# Mutational analysis of a nanobody against an Eph ligand-binding domain

Target, an Eph LBD domain-containing protein from Euteleostomi: NDTRYVLSYHSWEEVSGYDDSMSPIRTYQVCNVRQPNQNNWLRTDFIPRKGVLRVYVELKFSVRDCASIPNIPGSCKETFNLFYYESDGDTATDNSPLWRENPYVKVDTIAPDESFSLLEAGRINTKVRSFGPLSRDGFYLAFQDLGACMSLISVRVFFKKCSTTIANFSVPSSLHLLCCSEEQHTNIVSRTGGRER

Starting nanobody (VHH): QVQLQESGGGLVQPGGSLRLSCAASGSISIVPPVGWYRQTPGNQRELVATIFFFDVTDYADSLKGRFTISRENAENTVYLQMNSLKPEDTAIYYCKYTLLGSGGDGADYWGQGTQVTVSS

Modelled complex:
């Protein structure tokens, strides 16, 4: 048996964990902070659009602040990029579409809300982004790492069908009162791509 | 529910060493990030060391070189090796484990703590 450790310099790794209800979750982690020219891609399974025109994506992630890691090269990043790709049917493969912007459409660069100090190590960030209008049967989400040390903990996809009232509900959680019907996909990822450079 | 158990504390002379352990109950894997904290009476808990995924570590500035955090996958245990102990290191030491909460926020889980006393 060969127990030699094979160092991989790519790419997202699937790591199993648990939420606080002891339900298993899959997280995706990457931390090639000492190797320049990182370009690591992660893609979900095909997500049917089901007629909606605008999609909301909730991302939960943990990221290590580069400044708090001693002797980190200047290529260390604290962000990652969110992309989508529309398709008529589940047609994507390891080699198609190409792992790059165009044909993937960039939604945004995702960053933590605030600097994390050592005192707040392990804080989970939540960001919501949306994109549209959509016209194909569905889509894939993709995440691009350019050299961060991070864990993607949860990916939830939903859309809003809200009975929005003009009247102001005077509660601190008024965002909850604009509630929406949700269809959720969590941590459904089947492919990694990209290469160093 | 995940239960965290610290162990390894005790009484030690200045200059001595102790190795603290933080283990999760059952077969549940401890997934970084995991932190060690310490607290003296009347003060807030202060961070001692963290271990992040891929075993990336960091330490409070005043403790670098004396304390080492590590993880044993086979034992599902996180350790804090404390060397060259000083009376000011006397405190209750806690480990902290953060999980994704069912409400979507991070949920912190703390052990019950282990006392470290460095006699003067």

The target site comprised strands bearing Ile25, Lys60, Cys149 and Ile153, a helix bearing Ser68, and loops around Asp20, Arg64 and Leu118 to Ile124. Numbering is sequential along each chain and follows no antibody scheme.

Nothing here was measured; all structures and outcomes are computed predictions. Each mutant was made from, and compared with, the best design so far, called the reference.

## 1. P33L and F53L

If tested, the P33L/F53L mutant should come out behind the reference. Leucine replaced a rigid proline in CDR1 and an aromatic residue in CDR2. Neither this mutant nor the starting nanobody could be placed reliably on the target, so contacts offered no explanation. Both mutations were dropped.

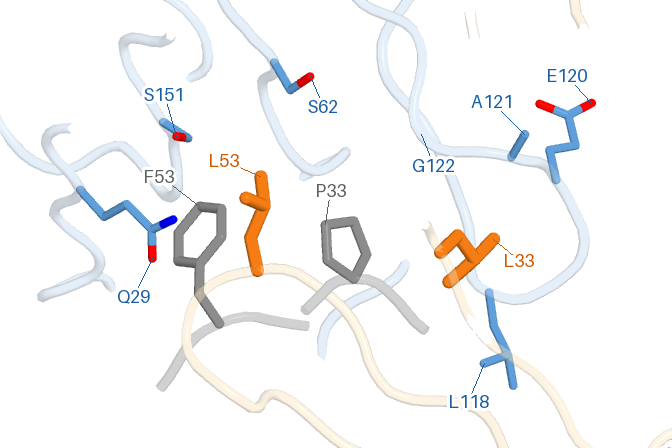
F53L and P33L near target Gln29, Ala121 and Gly122, with old side chains gray, new ones orange and target residues blue. The close-ups each come from a single predicted structure, whose polar contacts are dashed; only those that persist from model to model count as bonds in the text.

## 2. P33I and S102A

The predicted affinity of the P33I/S102A mutant was lower than that of the reference. CDR1 gained a branched side chain and CDR3 lost a hydroxyl, but the binding geometry remained uncertain, leaving the cause open. The starting nanobody stayed the reference.

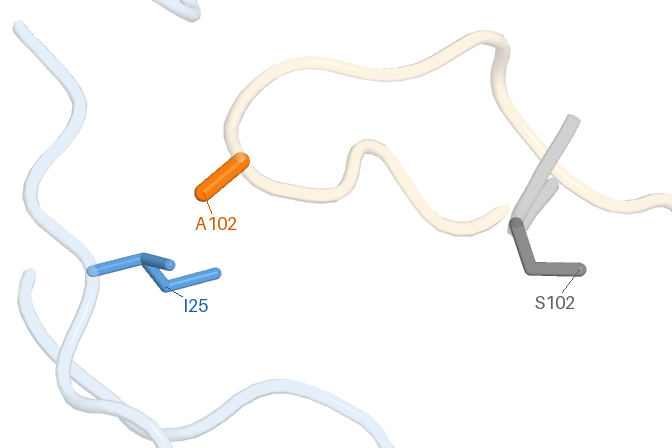
S102A and target Ile25, with the old binder superimposed on the new pose.

## 3. L100I

After L100I, the binder was predicted to hold the target more tightly than the reference did. A defined binding mode emerged, in which CDR3 Ile100 rested against target Ile25 and Ile153 and formed a main-chain hydrogen bond with target Asp20. Since leucine is similarly hydrophobic, isoleucine's β-branched shape probably suited this patch better. The mutant became the reference.

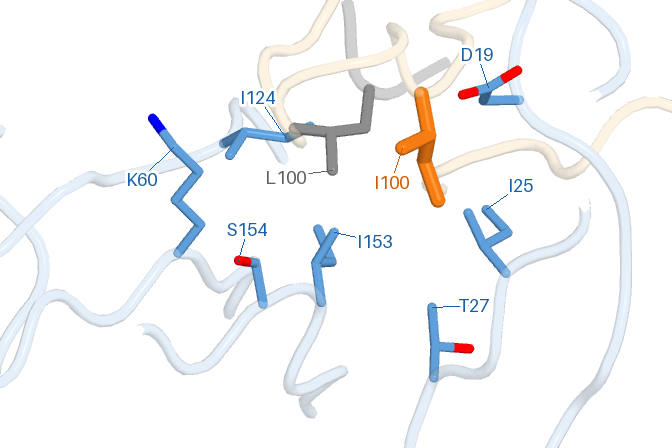
L100I with target Ile25, Ile124 and Ile153.

## 4. I100N

Owing to I100N, the modelled complex weakened. The binder no longer had a reliable placement, plausibly because a polar amide could not replace isoleucine against the nonpolar target residues Ile25 and Ile153. Ile100 was retained.

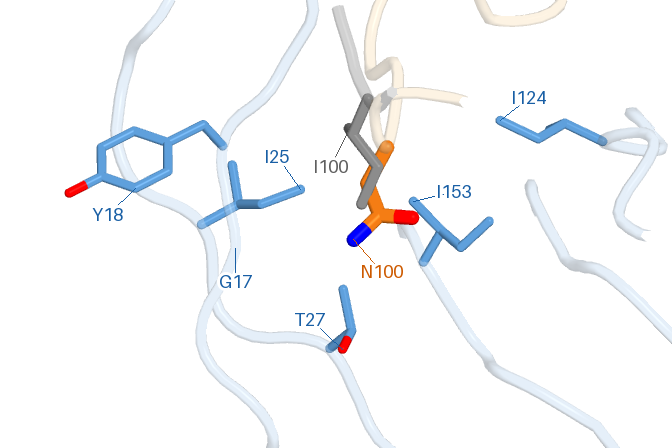
I100N with target Ile25, Thr27 and Ile153.

## 5. S27H and P32L

Versus the reference, the S27H/P32L mutant was predicted to be the stronger binder. In CDR1, Leu32 exchanged proline's backbone hydrogen bond to target Ser62 for nonpolar contact with target Ile124. Position 27 stayed peripheral, grazing target Met22 instead of Gly17 and Tyr18. The loop apparently shifted: binder Ile30 settled onto target Val15 to Gly17, while binder Ser29 and Val31 lost contacts. Both mutations were kept, their separate contributions unresolved.

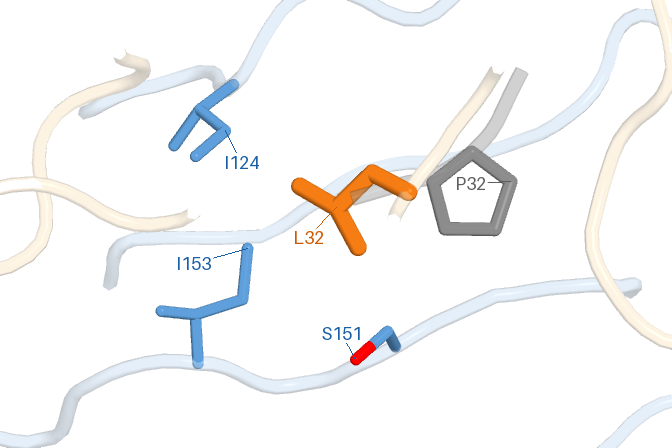
P32L with target Ile124, Ser151 and Ile153.

## 6. V56L and G103R

The binder with V56L and G103R was expected to bind about as avidly as the reference. CDR2 Leu56 preserved valine's contacts with target Arg64 and Ile69 and also reached Cys149. CDR3 Arg103, like the glycine before it, only brushed target Lys60. Neither mutation was adopted.

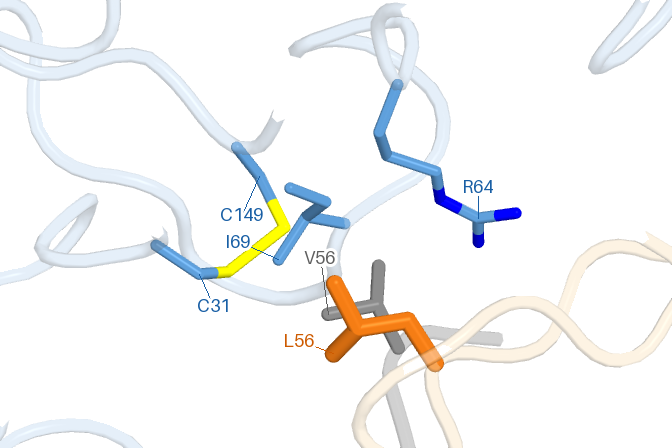
V56L with target Arg64, Ile69 and Cys149.

## 7. G103W and A107H

In a test, the G103W/A107H mutant would be expected to finish roughly level with the reference. Despite its bulk, Trp103 also merely skimmed target Lys60. In the same loop, His107 turned a marginal contact with target Asp20 into packing and a hydrogen bond. A salt bridge formed between binder Asp58 and target Arg64, but one between binder Asp105 and target Lys60 disappeared, perhaps offsetting the gains. The reference was unchanged.

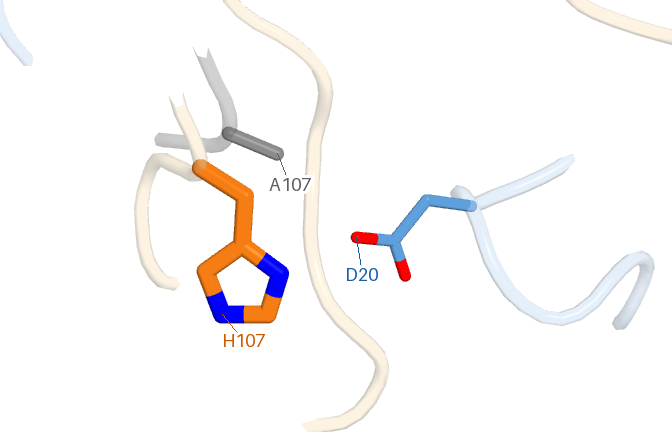
A107H with target Asp20.

## 8. V56I and G101S

The computed affinity of the V56I/G101S mutant was much the same as that of the reference. Ile56 met target Arg64 and Ile69 as valine had, and CDR3 position 101 stayed at the fringe of target Asp19 and Asp20. Neither side chain found a new partner, and neither was kept.

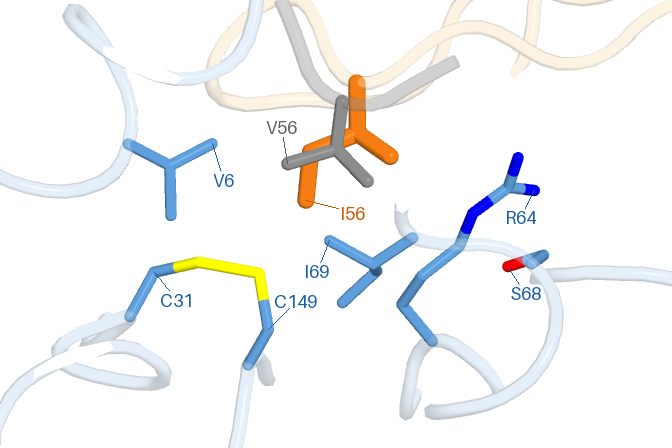
V56I with target Arg64, Ser68 and Ile69.

## 9. F54S and S102D

After F54S and S102D, the modelled binder held the target far more loosely than the reference did. CDR2 Phe54 had lain against target Cys31, whereas serine made no lasting contact. Position 102, previously marginal, gained a hydrogen bond to target Ser21 but brought negative charge beside target Asp19 and Asp20. Lost packing and repulsion may both have contributed, and the pair was discarded.

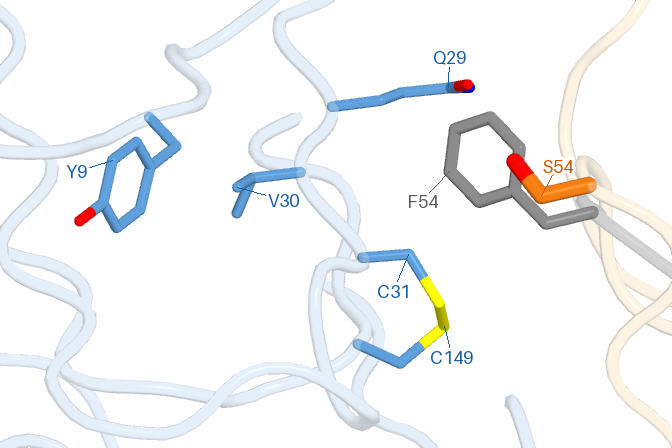
F54S with target Gln29, Val30 and Cys31.

## 10. G104K and G106D

Owing to G104K and G106D, the complex was predicted to strengthen. Both CDR3 glycines had scarcely engaged the target. Lys104 now lay along target Ile25, Lys60, Ile153 and Ser154, presumably using its long aliphatic stem. Asp106 fitted against target Arg123 and Ile124, forming a salt bridge with the former and a hydrogen bond to the latter's backbone. Both mutations were carried forward.

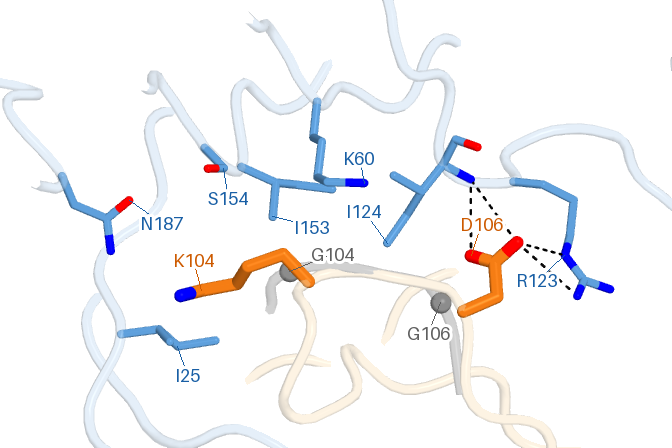
G104K and G106D with target Lys60, Arg123, Ile124 and Ile153.

## 11. L99F and D108N

Against the reference, the L99F/D108N mutant was computed to be the weaker binder. In CDR3, Phe99 pressed on target Asp19 and Asp20, where leucine had made little contact. Asn108, however, lost aspartate's salt bridge to target Arg123, and the bridge from binder Asp106 vanished too. An aromatic ring beside carboxylates was probably poor compensation. The mutant was set aside.

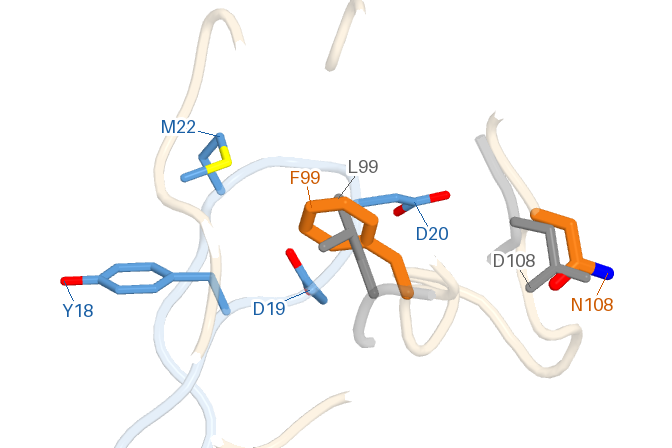
L99F and D108N with target Asp19 and Asp20, the old binder superimposed on the new pose.

## 12. P33V and F53I

The binder with P33V and F53I was expected to bind more avidly than the reference. Val33 sat against target Ala121 and Gly122, which proline had only grazed. Ile53 kept phenylalanine's contacts with target Gln29, Cys149 and Met150, though not Ser151, and binder His27 gained hydrogen bonds to the target backbone at Tyr18 and Asp19. Leucines at 33 and 53 had fared worse in mutant 1, so β-branching or the intervening mutations may have mattered. This mutant became the reference.

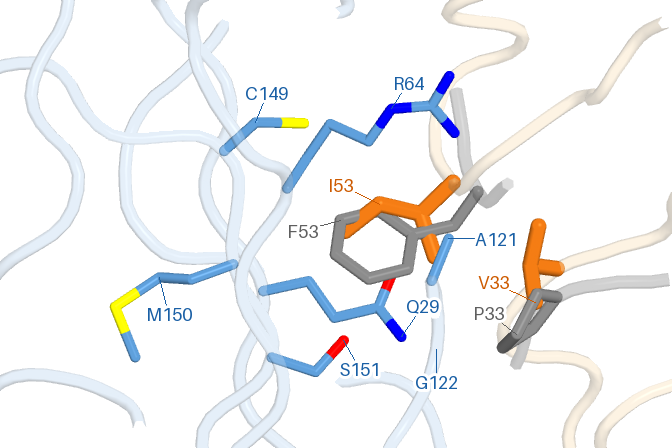
F53I and P33V with target Gln29, Ala121, Gly122 and Met150.

## 13. I30T and V56T

If assayed, the I30T/V56T mutant should fall behind the reference. Thr30 hydrogen-bonded to the backbone of target Tyr18 but gave up isoleucine's packing on target Val15 to Gly17 and Ile25, while binder His27 lost its hydrogen bonds. Position 56 moved from target Ile69 to Arg64. The new polar contacts apparently did not repay these losses, and neither mutation was retained.

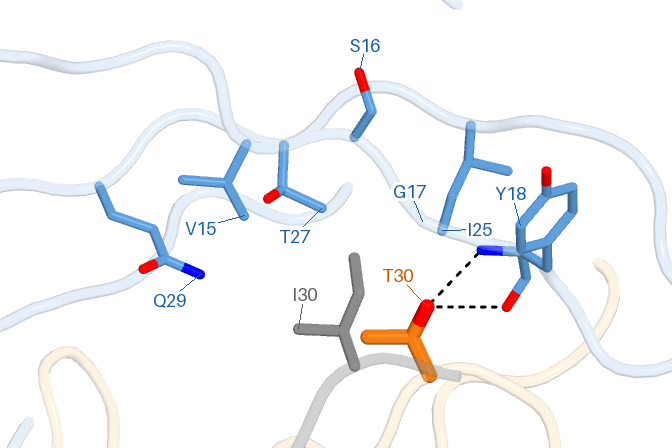
I30T with target Val15, Tyr18 and Ile25.

## 14. V33I and D58W

The predicted affinity of the V33I/D58W mutant was higher than that of the reference. Ile33 covered target Ala121 and Gly122 as valine had. CDR2 Trp58 kept aspartate's contact with target Ser68 and extended to target Leu118, which binder framework Leu47 now also met. This larger hydrophobic contact offered a plausible explanation, although neither mutation was examined alone. Both were adopted.

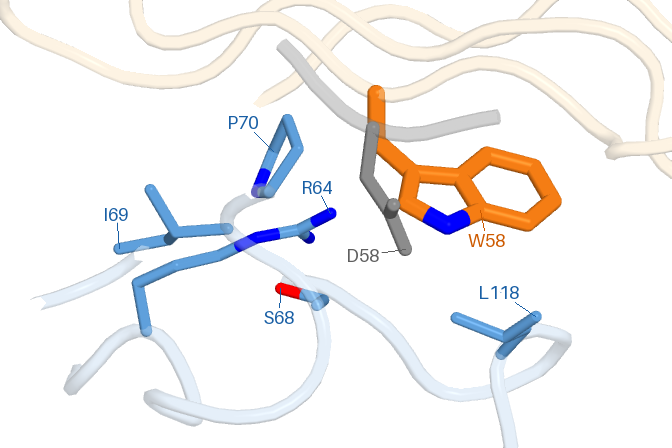
D58W with target Arg64, Ser68 and Leu118.

## 15. D106L and Y109S

After D106L and Y109S, the binder was predicted to grip the target more loosely than the reference did. Leu106 additionally reached target Phe116 and Gly122 but lost aspartate's hydrogen bond to the target Ile124 backbone. CDR3 Ser109 lacked tyrosine's faint contact with target Asp20. Binder Leu32 also came away from target Ser62, Ile124 and Ile153, suggesting that new packing displaced established contacts. The reference stood.

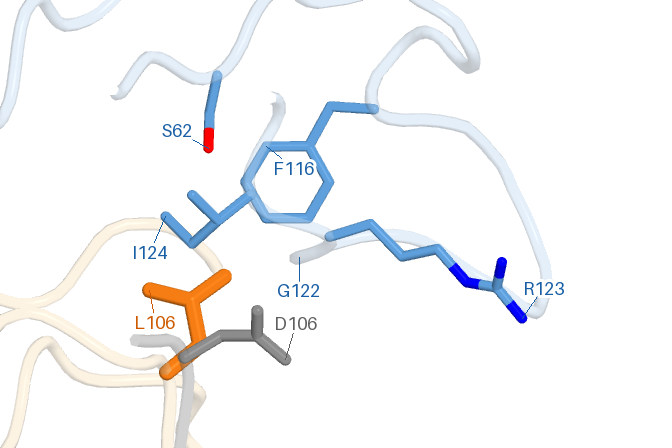
D106L with target Phe116, Arg123 and Ile124.

## 16. F52G and W58D

With F52G and W58D, the modelled complex weakened greatly. CDR2 Phe52 had rested on target Arg64 and Cys149, whereas glycine hardly reached Arg64. Asp58 kept target Ser68 but lost Leu118. Earlier references had tolerated Asp58, which suggested a cost to removing Phe52, though the effects were not separated. Both mutations were rejected.

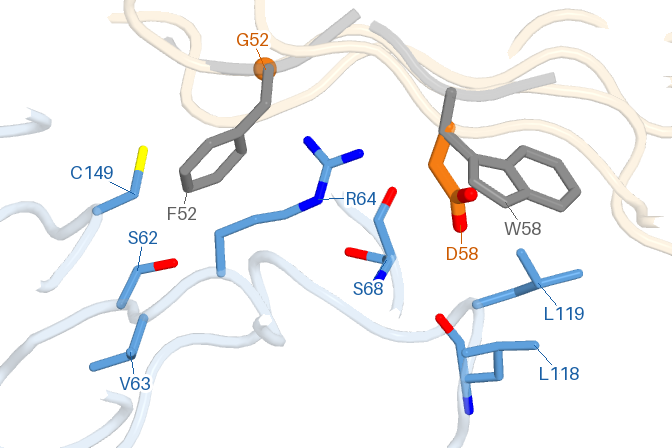
W58D and F52G with target Arg64, Ser68, Leu118 and Cys149.

## Final design and target preferences

The best design overall was mutant 14: QVQLQESGGGLVQPGGSLRLSCAASGHISIVLIVGWYRQTPGNQRELVATIFIFDVTWYADSLKGRFTISRENAENTVYLQMNSLKPEDTAIYYCKYTLIGSGKDDADYWGQGTQVTVSS

It carried S27H, P32L, P33I, F53I, D58W, L100I, G104K and G106D. Its interface was confidently modelled, and it was predicted to bind far better than the starting nanobody. P33I had also appeared in the unsuccessful mutant 2, so a pair's outcome did not settle the value of each mutation.

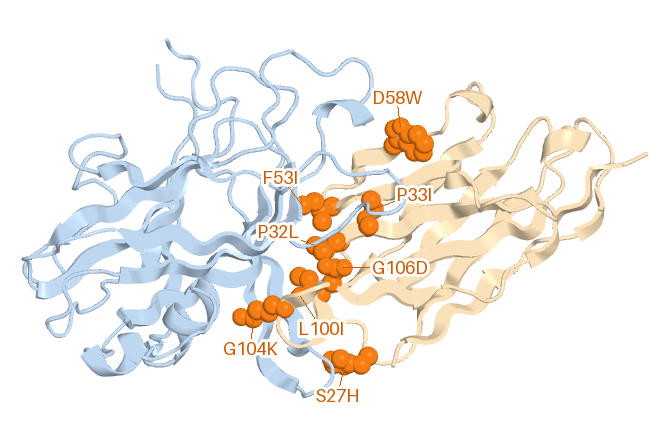
The final complex, with the target pale blue, the binder pale orange and side chains differing from the start as orange spheres.

The predictions favored branched aliphatic binder residues over the target's nonpolar surfaces: Ile100 on Ile25 and Ile153, Leu32 on Ile124, Ile30 on Val15 and Ile25, Ile33 on Ala121, and Ile53 on Met150. They also favored designs with aromatic CDR2 residues, placing Phe52, Phe54 and Trp58 against target Arg64, Cys31 and Leu118, respectively.

Polar binder residues completed the interface. His27 and Asp106 hydrogen-bonded to the target backbone, Asp105 paired with target Lys60, and the long Lys104 lay against target Ile153. Extra bulk at binder positions 56 and 103 brought no evident benefit.

The predictions disfavored asparagine at binder position 100. On the less direct evidence of paired mutations, they also argued against threonines at 30 and 56, removing the CDR2 rings, neutralizing Asp106 or Asp108, and placing negative charge beside target Asp19 and Asp20.